# Fitting a nanobody to ThiS, mutation by mutation

Our starting design is a nanobody of 121 residues that sits across the strands and neighbouring loops of its target, the thiamine biosynthesis protein ThiS from Desulfovibrionales. The structures and binding outcomes we discuss all come from computation, not measurement.

Here is the target: MRIEVQCFATLASHTPQGGSMDVVEGTTIEKLIEMLNIDKNEVRLVFVNGKNQADWSFRIHPGDRIGIFPPVGGG

And here is the starting binder: EVQLVESGGGTVQPGGSLRLSCEVSGTGFETLVEGWDRQAPGKQRELVATIANDGTTDYADSVKGRFAISRDKDKNTVYLEMNNLKPEDTAVYYCDVYYDDFEARRLRESWGQGTQVTVSS

Predicted complex (target, then binder):
Amino acid sequence: MRIEVQCFATLASHTPQGGSMDVVEGTTIEKLIEMLNIDKNEVRLVFVNGKNQADWSFRIHPGDRIGIFPPVGGG
Amino acid sequence: EVQLVESGGGTVQPGGSLRLSCEVSGTGFETLVEGWDRQAPGKQRELVATIANDGTTDYADSVKGRFAISRDKDKNTVYLEMNNLKPEDTAVYYCDVYYDDFEARRLRESWGQGTQVTVSS
């Protein structure tokens, strides 16, 4: 299934080329973070279609727009 | 199209206070995170404070306890209250918006033109 992904700030380089990617049906937010090679400790907020989704076991659906946002730096 | 107008910058002595404002206007989008970046001469731009659309705040370690971000939904305005200012806080401060752009069907980021904050005796 096709989804849109944008990683922000210090995570910007993890954004898939073209801003979209294919994932298998049943892919969770947690699995997506892993697929993007992002350490979970570097993720503060995940938006699904404009809404902060604090439950990272949430299953992503076709056409979802995913935003991944880091903590404001400890750097 | 999102439009951002920053104000409230200026020159203050060390230990002083300033309140920055950012009015967010336009149509066809929904904000996800609003915040403030700063860039000192010769340095990289850095996030200093954010507020998410659910009210969650976050701060850089260098400004915790001194800066406070808030949002007035009625005025579509985000504020940064800066207290106990230090020379190291001297920078151009940018209002920063991360938003869902309905026309482009993408998540995007925009900055304002910036407002200068100078802390010197």

We number each chain sequentially, without an antibody numbering scheme. The middle of the interface is hydrophobic. In the binder's CDR1, L32 lies against target F47 and G50, and V33 against F47 and F69. From CDR3, Y98 meets target F8 and F69, while L107 meets Q6, F8 and I66. Framework L47 and CDR2 residue T50 both lean on target V72, with T50 also reaching F69.

Polar contacts surround this patch. Binder D58, in CDR2, forms a salt bridge with target R44 and a hydrogen bond to the V72 backbone. Binder T57 uses its backbone to hydrogen-bond to R44, and binder N53 bonds to the backbone of G50. In CDR3, D100 pairs with target R65.

## 1. N53S and Y59F

We begin with two CDR2 mutations, N53S and Y59F, and the binding prediction is no change. The shorter serine gives up the hydrogen bond to target G50, while position 59 grazes target V72 with either ring. Elsewhere, binder T56 gains a hydrogen bond to target R44 and binder R106 a salt bridge with target E4, so gains may be offsetting losses. We keep the starting design.

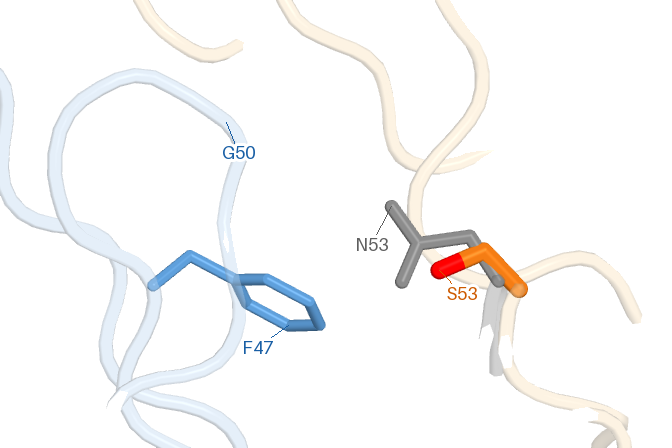
N53S near target F47 and G50, with the old side chain in gray, the new one in orange and target residues in blue. Only one of the repeated predictions is pictured each time, with dashes for its possible hydrogen bonds; a bond that most other predictions lack is treated as absent in the text.

## 2. Y59L

Should the binder carry Y59L alone, its predicted affinity holds steady. Leucine brushes target V72 just as tyrosine does. That suggests the aromatic ring contributes little at this edge of the interface, and the mutation is not kept.

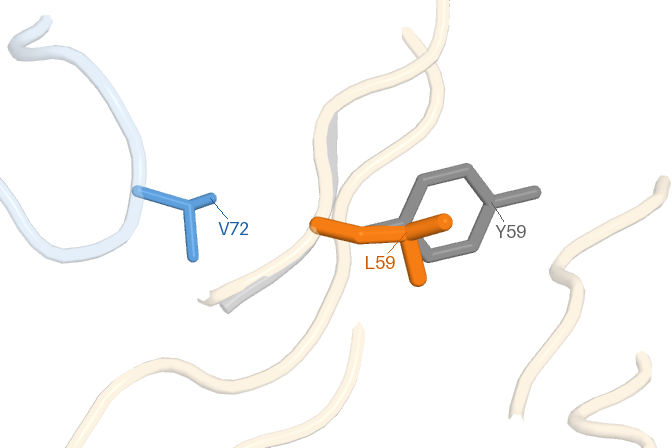
Binder Y59L beside target V72.

## 3. Y59P and R105K

Y59P with the CDR3 mutation R105K is expected to leave affinity intact. Even proline preserves the faint contact with target V72. Binder R105 has no lasting partner, and lysine only skims target E4 and R65. The hydrogen bond from binder N53 to target G50 disappears again, hinting that it is dispensable. We stay with the starting design.

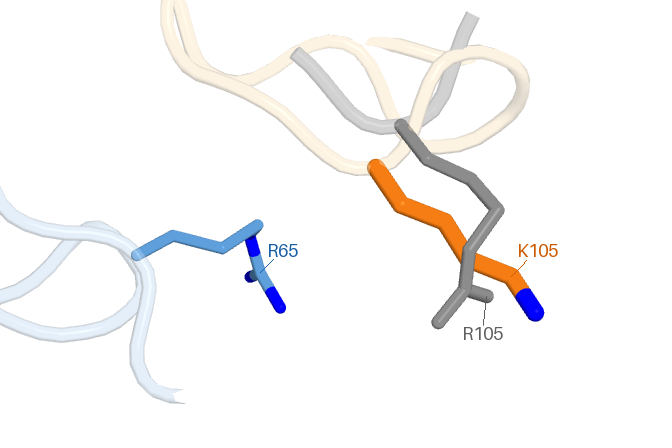
Binder R105K with target R65.

## 4. R106S

For modelled binding, R106S is inconsequential. This CDR3 arginine makes only glancing contact with target Q6, G18 and G19, and serine makes none that persists. A long, charged side chain can lie near the target and apparently add little. The starting design remains the best so far.

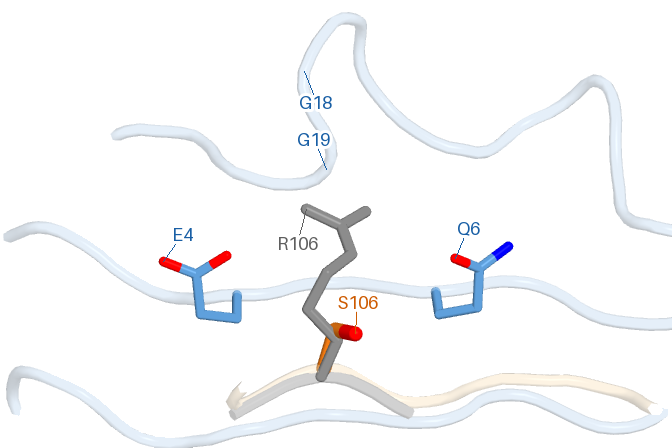
Binder R106S with target E4, Q6, G18 and G19.

## 5. T56I and Y98F

The computed binding call for T56I with Y98F is a gain. In CDR2, threonine lightly touches target R44, and isoleucine extends that light touch to L45 and N52. In CDR3, phenylalanine keeps tyrosine's contacts with target F8 and F69.

Each mutation removes a hydroxyl, which may help because burying an unpaired polar group is costly. They arrive together, though, so we cannot credit either alone. Both carry forward into the best design so far.

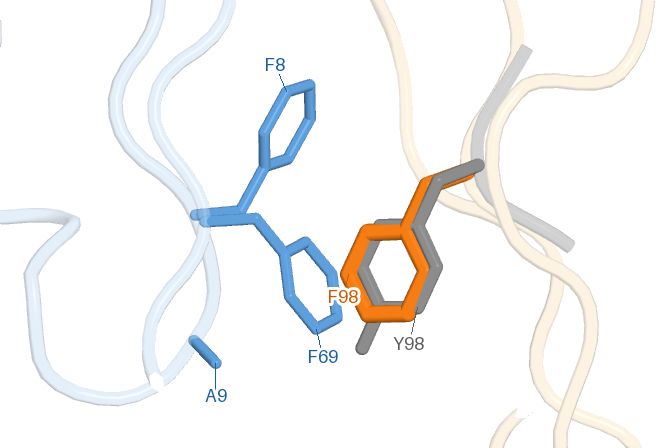
Binder Y98F with target F8, A9 and F69.

## 6. L32I

If that design also takes L32I, its predicted affinity stays about level. Isoleucine keeps the CDR1 contacts with target F47 and G50 and adds F69. However, binder L47 and T50 lose their contact with F69, so this looks like packing being redistributed. Leucine stays.

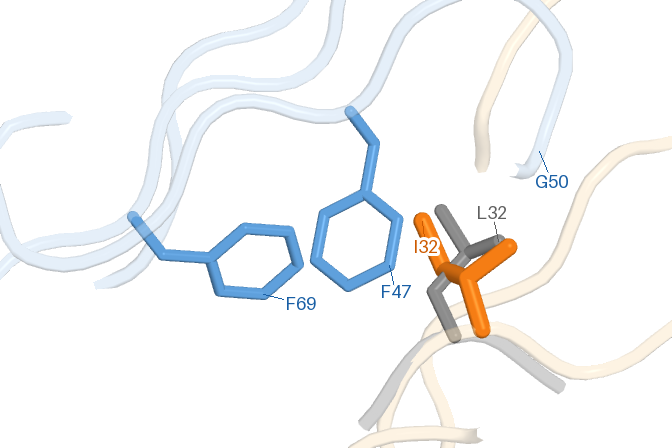
Binder L32I with target F47, G50 and F69.

## 7. L107M

L107M is expected to leave affinity where it is. Leucine here rests against target Q6 and F8, and the longer, flexible methionine also reaches R65, I66 and G67. The wider reach brings no evident benefit, perhaps because holding a flexible chain still has its own cost. We do not keep it.

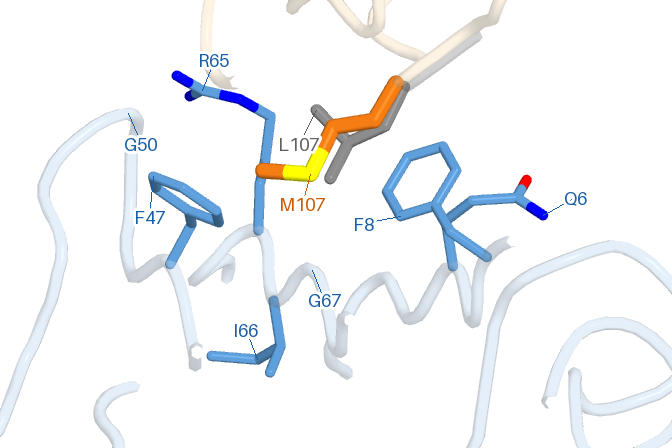
Binder L107M among target Q6, F8, R65, I66 and G67.

## 8. L32R

For predicted binding, L32R is severely harmful. Leucine sits against target F47 and G50, but the arginine variant has no reliable placement on the target, so we have no new contacts to read. A reasonable inference is that a long, charged side chain is poorly accommodated on this nonpolar patch. The variant is dropped.

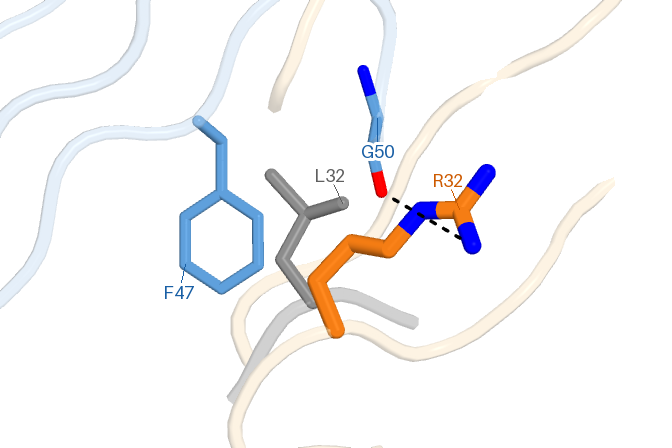
Binder L32R with target F47 and G50.

## 9. Y59R and L107I

For Y59R with L107I, the binding prediction is no change. Arginine, like every residue tried at 59, merely grazes target V72. Isoleucine at 107 holds on to target F8 but loses Q6, and binder L47 and T50 slip away from target F69. These contacts seem to have some slack. Neither mutation is adopted here.

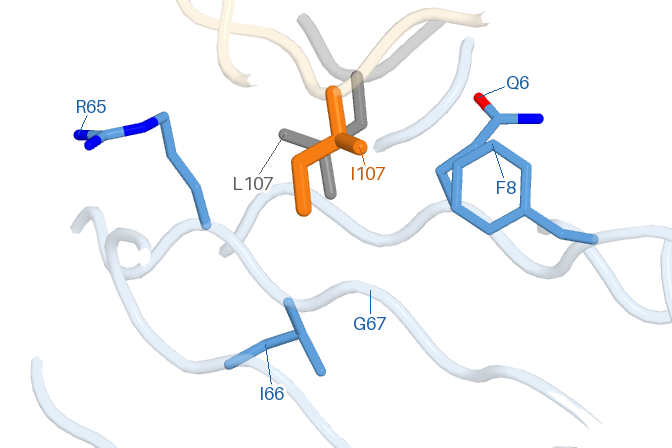
Binder L107I with target Q6, F8, R65, I66 and G67.

## 10. D58W

Should the binder carry D58W, its predicted affinity falls sharply. Aspartate nestles against target R44 and V72, pairing with the arginine's charge and hydrogen-bonding to the valine's backbone. With tryptophan, the modelled complex is too uncertain to interpret. Lost charge and added bulk could both contribute, and we keep aspartate.

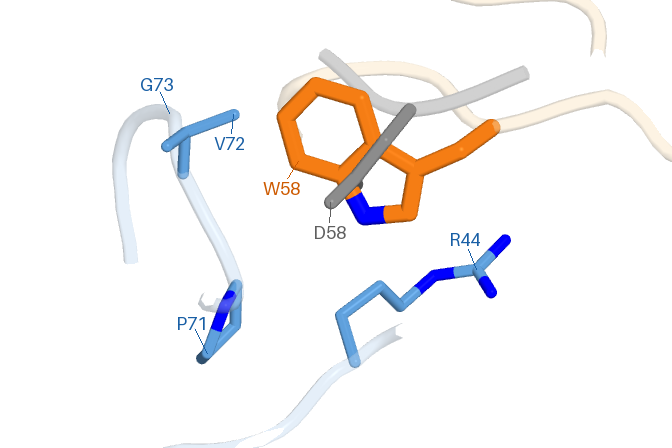
Binder D58W with target R44, P71, V72 and G73.

## 11. D58N

D58N is expected to lower affinity. Asparagine is nearly the same shape as aspartate, and it preserves both the packing against target R44 and V72 and the hydrogen bond to the V72 backbone. What goes is the salt bridge. This is our cleanest evidence that the negative charge facing R44 matters, and D58 stays.

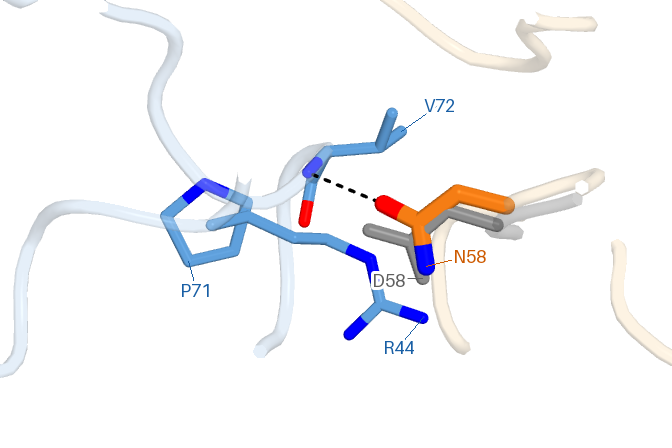
Binder D58N beside target R44, P71 and V72.

## 12. L32A and D58E

For computed binding, combining L32A with D58E is harmful. The small alanine still meets target F47 but no longer reaches G50. Glutamate retains aspartate's contacts, salt bridge included, and adds target P71.

The loss could reflect thinner packing at 32, strain from the longer acid at 58, or both. This variant cannot separate them, and we keep neither.

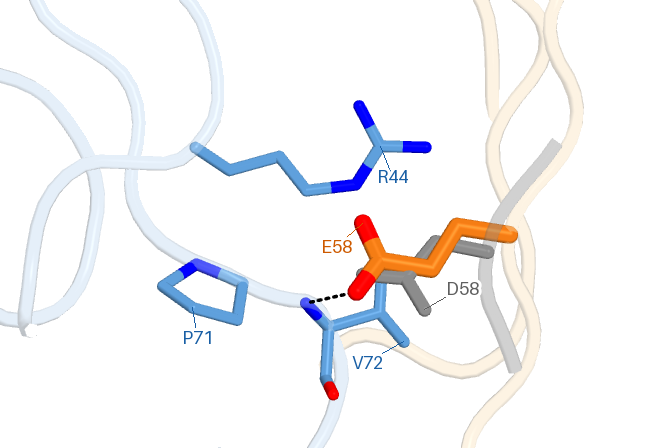
Binder D58E with target R44, P71 and V72.

## 13. L32Y and D54Y

The predicted result for L32Y with D54Y is a loss in binding. Tyrosine at 32 keeps target F47 and G50 and reaches F69, while binder L47 and T50 lose F69. In CDR2, D54 hydrogen-bonds to target N52, whereas its replacement finds no stable partner. Binder N53 also shifts its hydrogen bond from the backbone of target G50 to that of N52.

Crowding at 32 or the missing bond at 54 could be responsible. Both mutations are set aside.

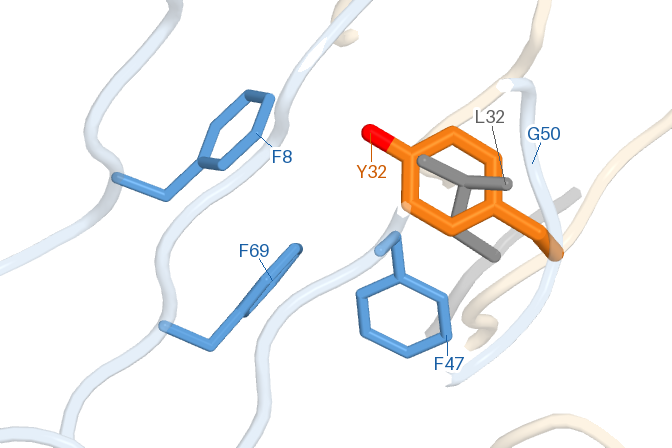
Binder L32Y among target F8, F47, G50 and F69.

## 14. D58I

If the binder takes D58I, its modelled affinity drops steeply. Isoleucine still lies against target R44 and V72, but its side chain offers neither the salt bridge nor the hydrogen bond. Next door, binder T57 loses its backbone bond to R44. Packing alone seems unable to replace this polar network, so aspartate stays.

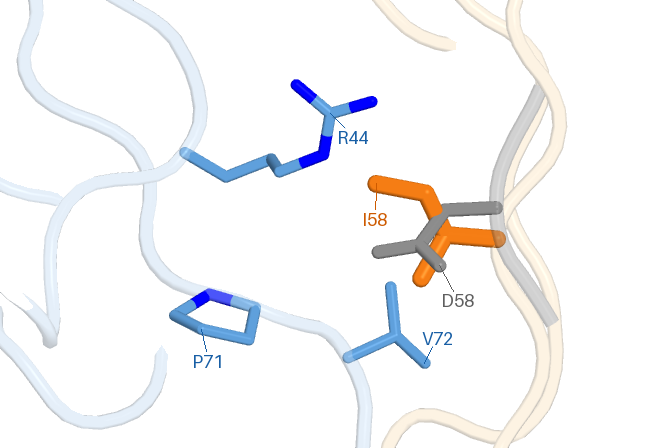
Binder D58I beside target R44, P71 and V72.

## 15. L32I and R108N

L32I together with R108N is expected to leave affinity unchanged. Isoleucine again adds target F69 to its contacts with F47 and G50. In CDR3, position 108 only skims target F8, whether arginine or asparagine. Isoleucine thus looks like an acceptable substitute at 32 with no clear advantage, and we carry neither mutation forward.

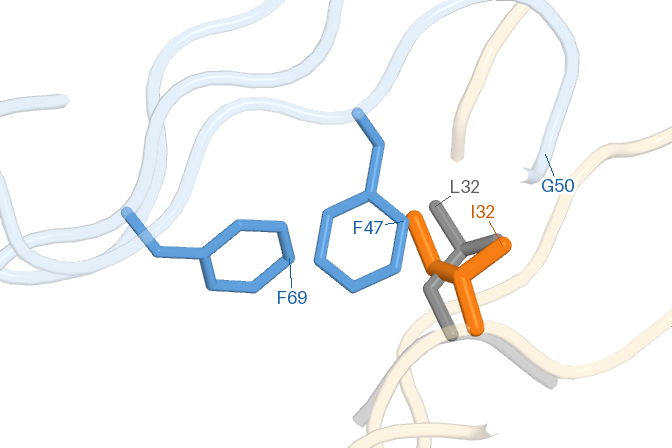
Binder L32I beside target F47, G50 and F69.

## 16. E30D and L107I

For predicted binding, E30D with L107I is beneficial. Position 30, in CDR1, has no persistent contact with the target as either acid. Isoleucine at 107 keeps target F8 and trades packing against Q6 for a backbone hydrogen bond to it. Meanwhile, binder L47 and T50 lose target F69, and binder R105 comes close to the likewise positive target R65.

The new hydrogen bond may help, but recall that L107I brings no gain alongside Y59R. The contacts do not fully explain the result, and neither mutation earns sole credit. Both join the best design so far.

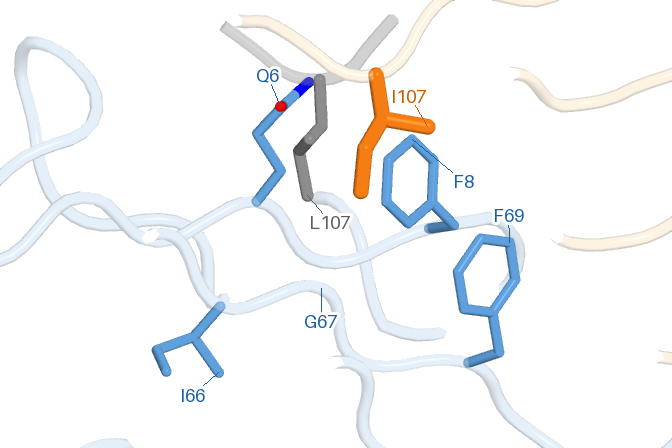
Binder L107I with target Q6, F8, I66, G67 and F69.

## 17. D58V

The computed binding call for D58V is a loss. Valine rests against target P71 and gives up aspartate's interactions with R44 and V72. The hydrogen bonds from binder T57 to target R44 and from binder N53 to target G50 also go. Again, a nonpolar residue seems a poor match for this site, though the contacts do not explain why the penalty is milder than with isoleucine. We retain D58.

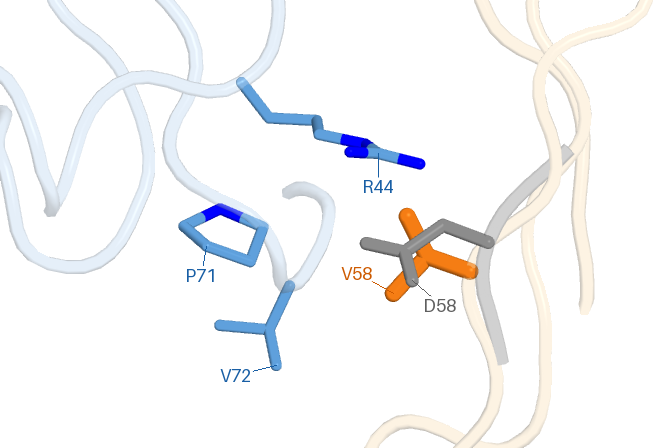
Binder D58V with target R44, P71 and V72.

## 18. V33I

Should the binder carry V33I, its predicted affinity rises. Valine in CDR1 lies against target F47 and F69, and isoleucine keeps both while reaching L45. Its extra carbon plausibly fills spare room over these hydrophobic strand residues. Because the mutation comes alone, we can assign it the gain, and we keep it.

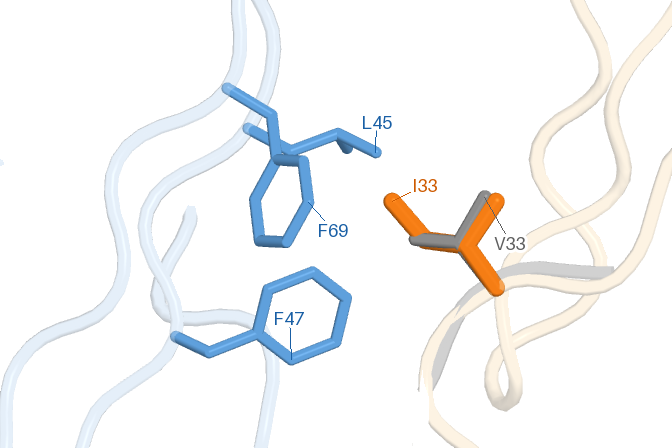
Binder V33I with target L45, F47 and F69.

## What this target wants

That last variant is our best design overall. It carries E30D, V33I, T56I, Y98F and L107I, has a confidently modelled interface, and is predicted to bind far better than the starting design.

Here is its sequence: EVQLVESGGGTVQPGGSLRLSCEVSGTGFDTLIEGWDRQAPGKQRELVATIANDGITDYADSVKGRFAISRDKDKNTVYLEMNNLKPEDTAVYYCDVFYDDFEARRIRESWGQGTQVTVSS

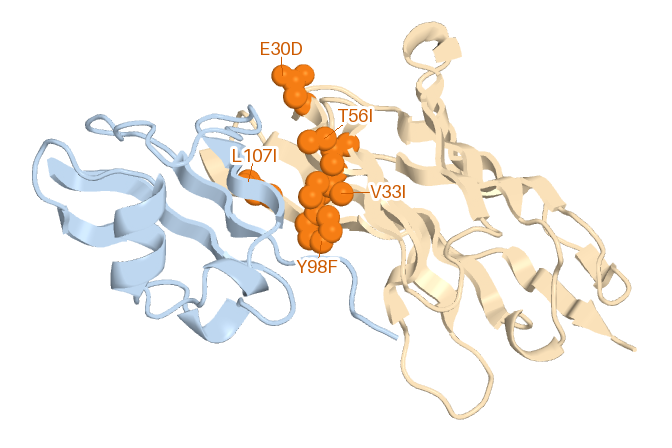
The whole final complex, with the target in pale blue, the binder in pale orange and side chains that differ from the start as orange spheres.

First, the predictions favor well-fitted nonpolar side chains over target F8, L45, F47 and F69. On the binder, that means isoleucine at 33 and leucine or isoleucine at 32. F98 with I56, and I107 with D30, are supported as pairs. Avoid arginine at 32, and be wary of alanine or tyrosine there, although each is tested only alongside another mutation.

Second, they favor aspartate at binder position 58, facing target R44 and the V72 backbone. Asparagine and valine do worse, isoleucine and tryptophan far worse, and glutamate appears only in a losing pair. The final design also keeps the bond from binder D54 to target N52, the backbone bond from binder T57 to target R44, and the salt bridge from binder D100 to target R65, though none is tested in isolation.

Binder positions 59, 105, 106 and 108 appear tolerant of the changes tried, and extra contacts alone do not guarantee a gain. What the predictions favor against ThiS is a snug hydrophobic centre, free of added charge, with a short acidic side chain beside it to meet R44.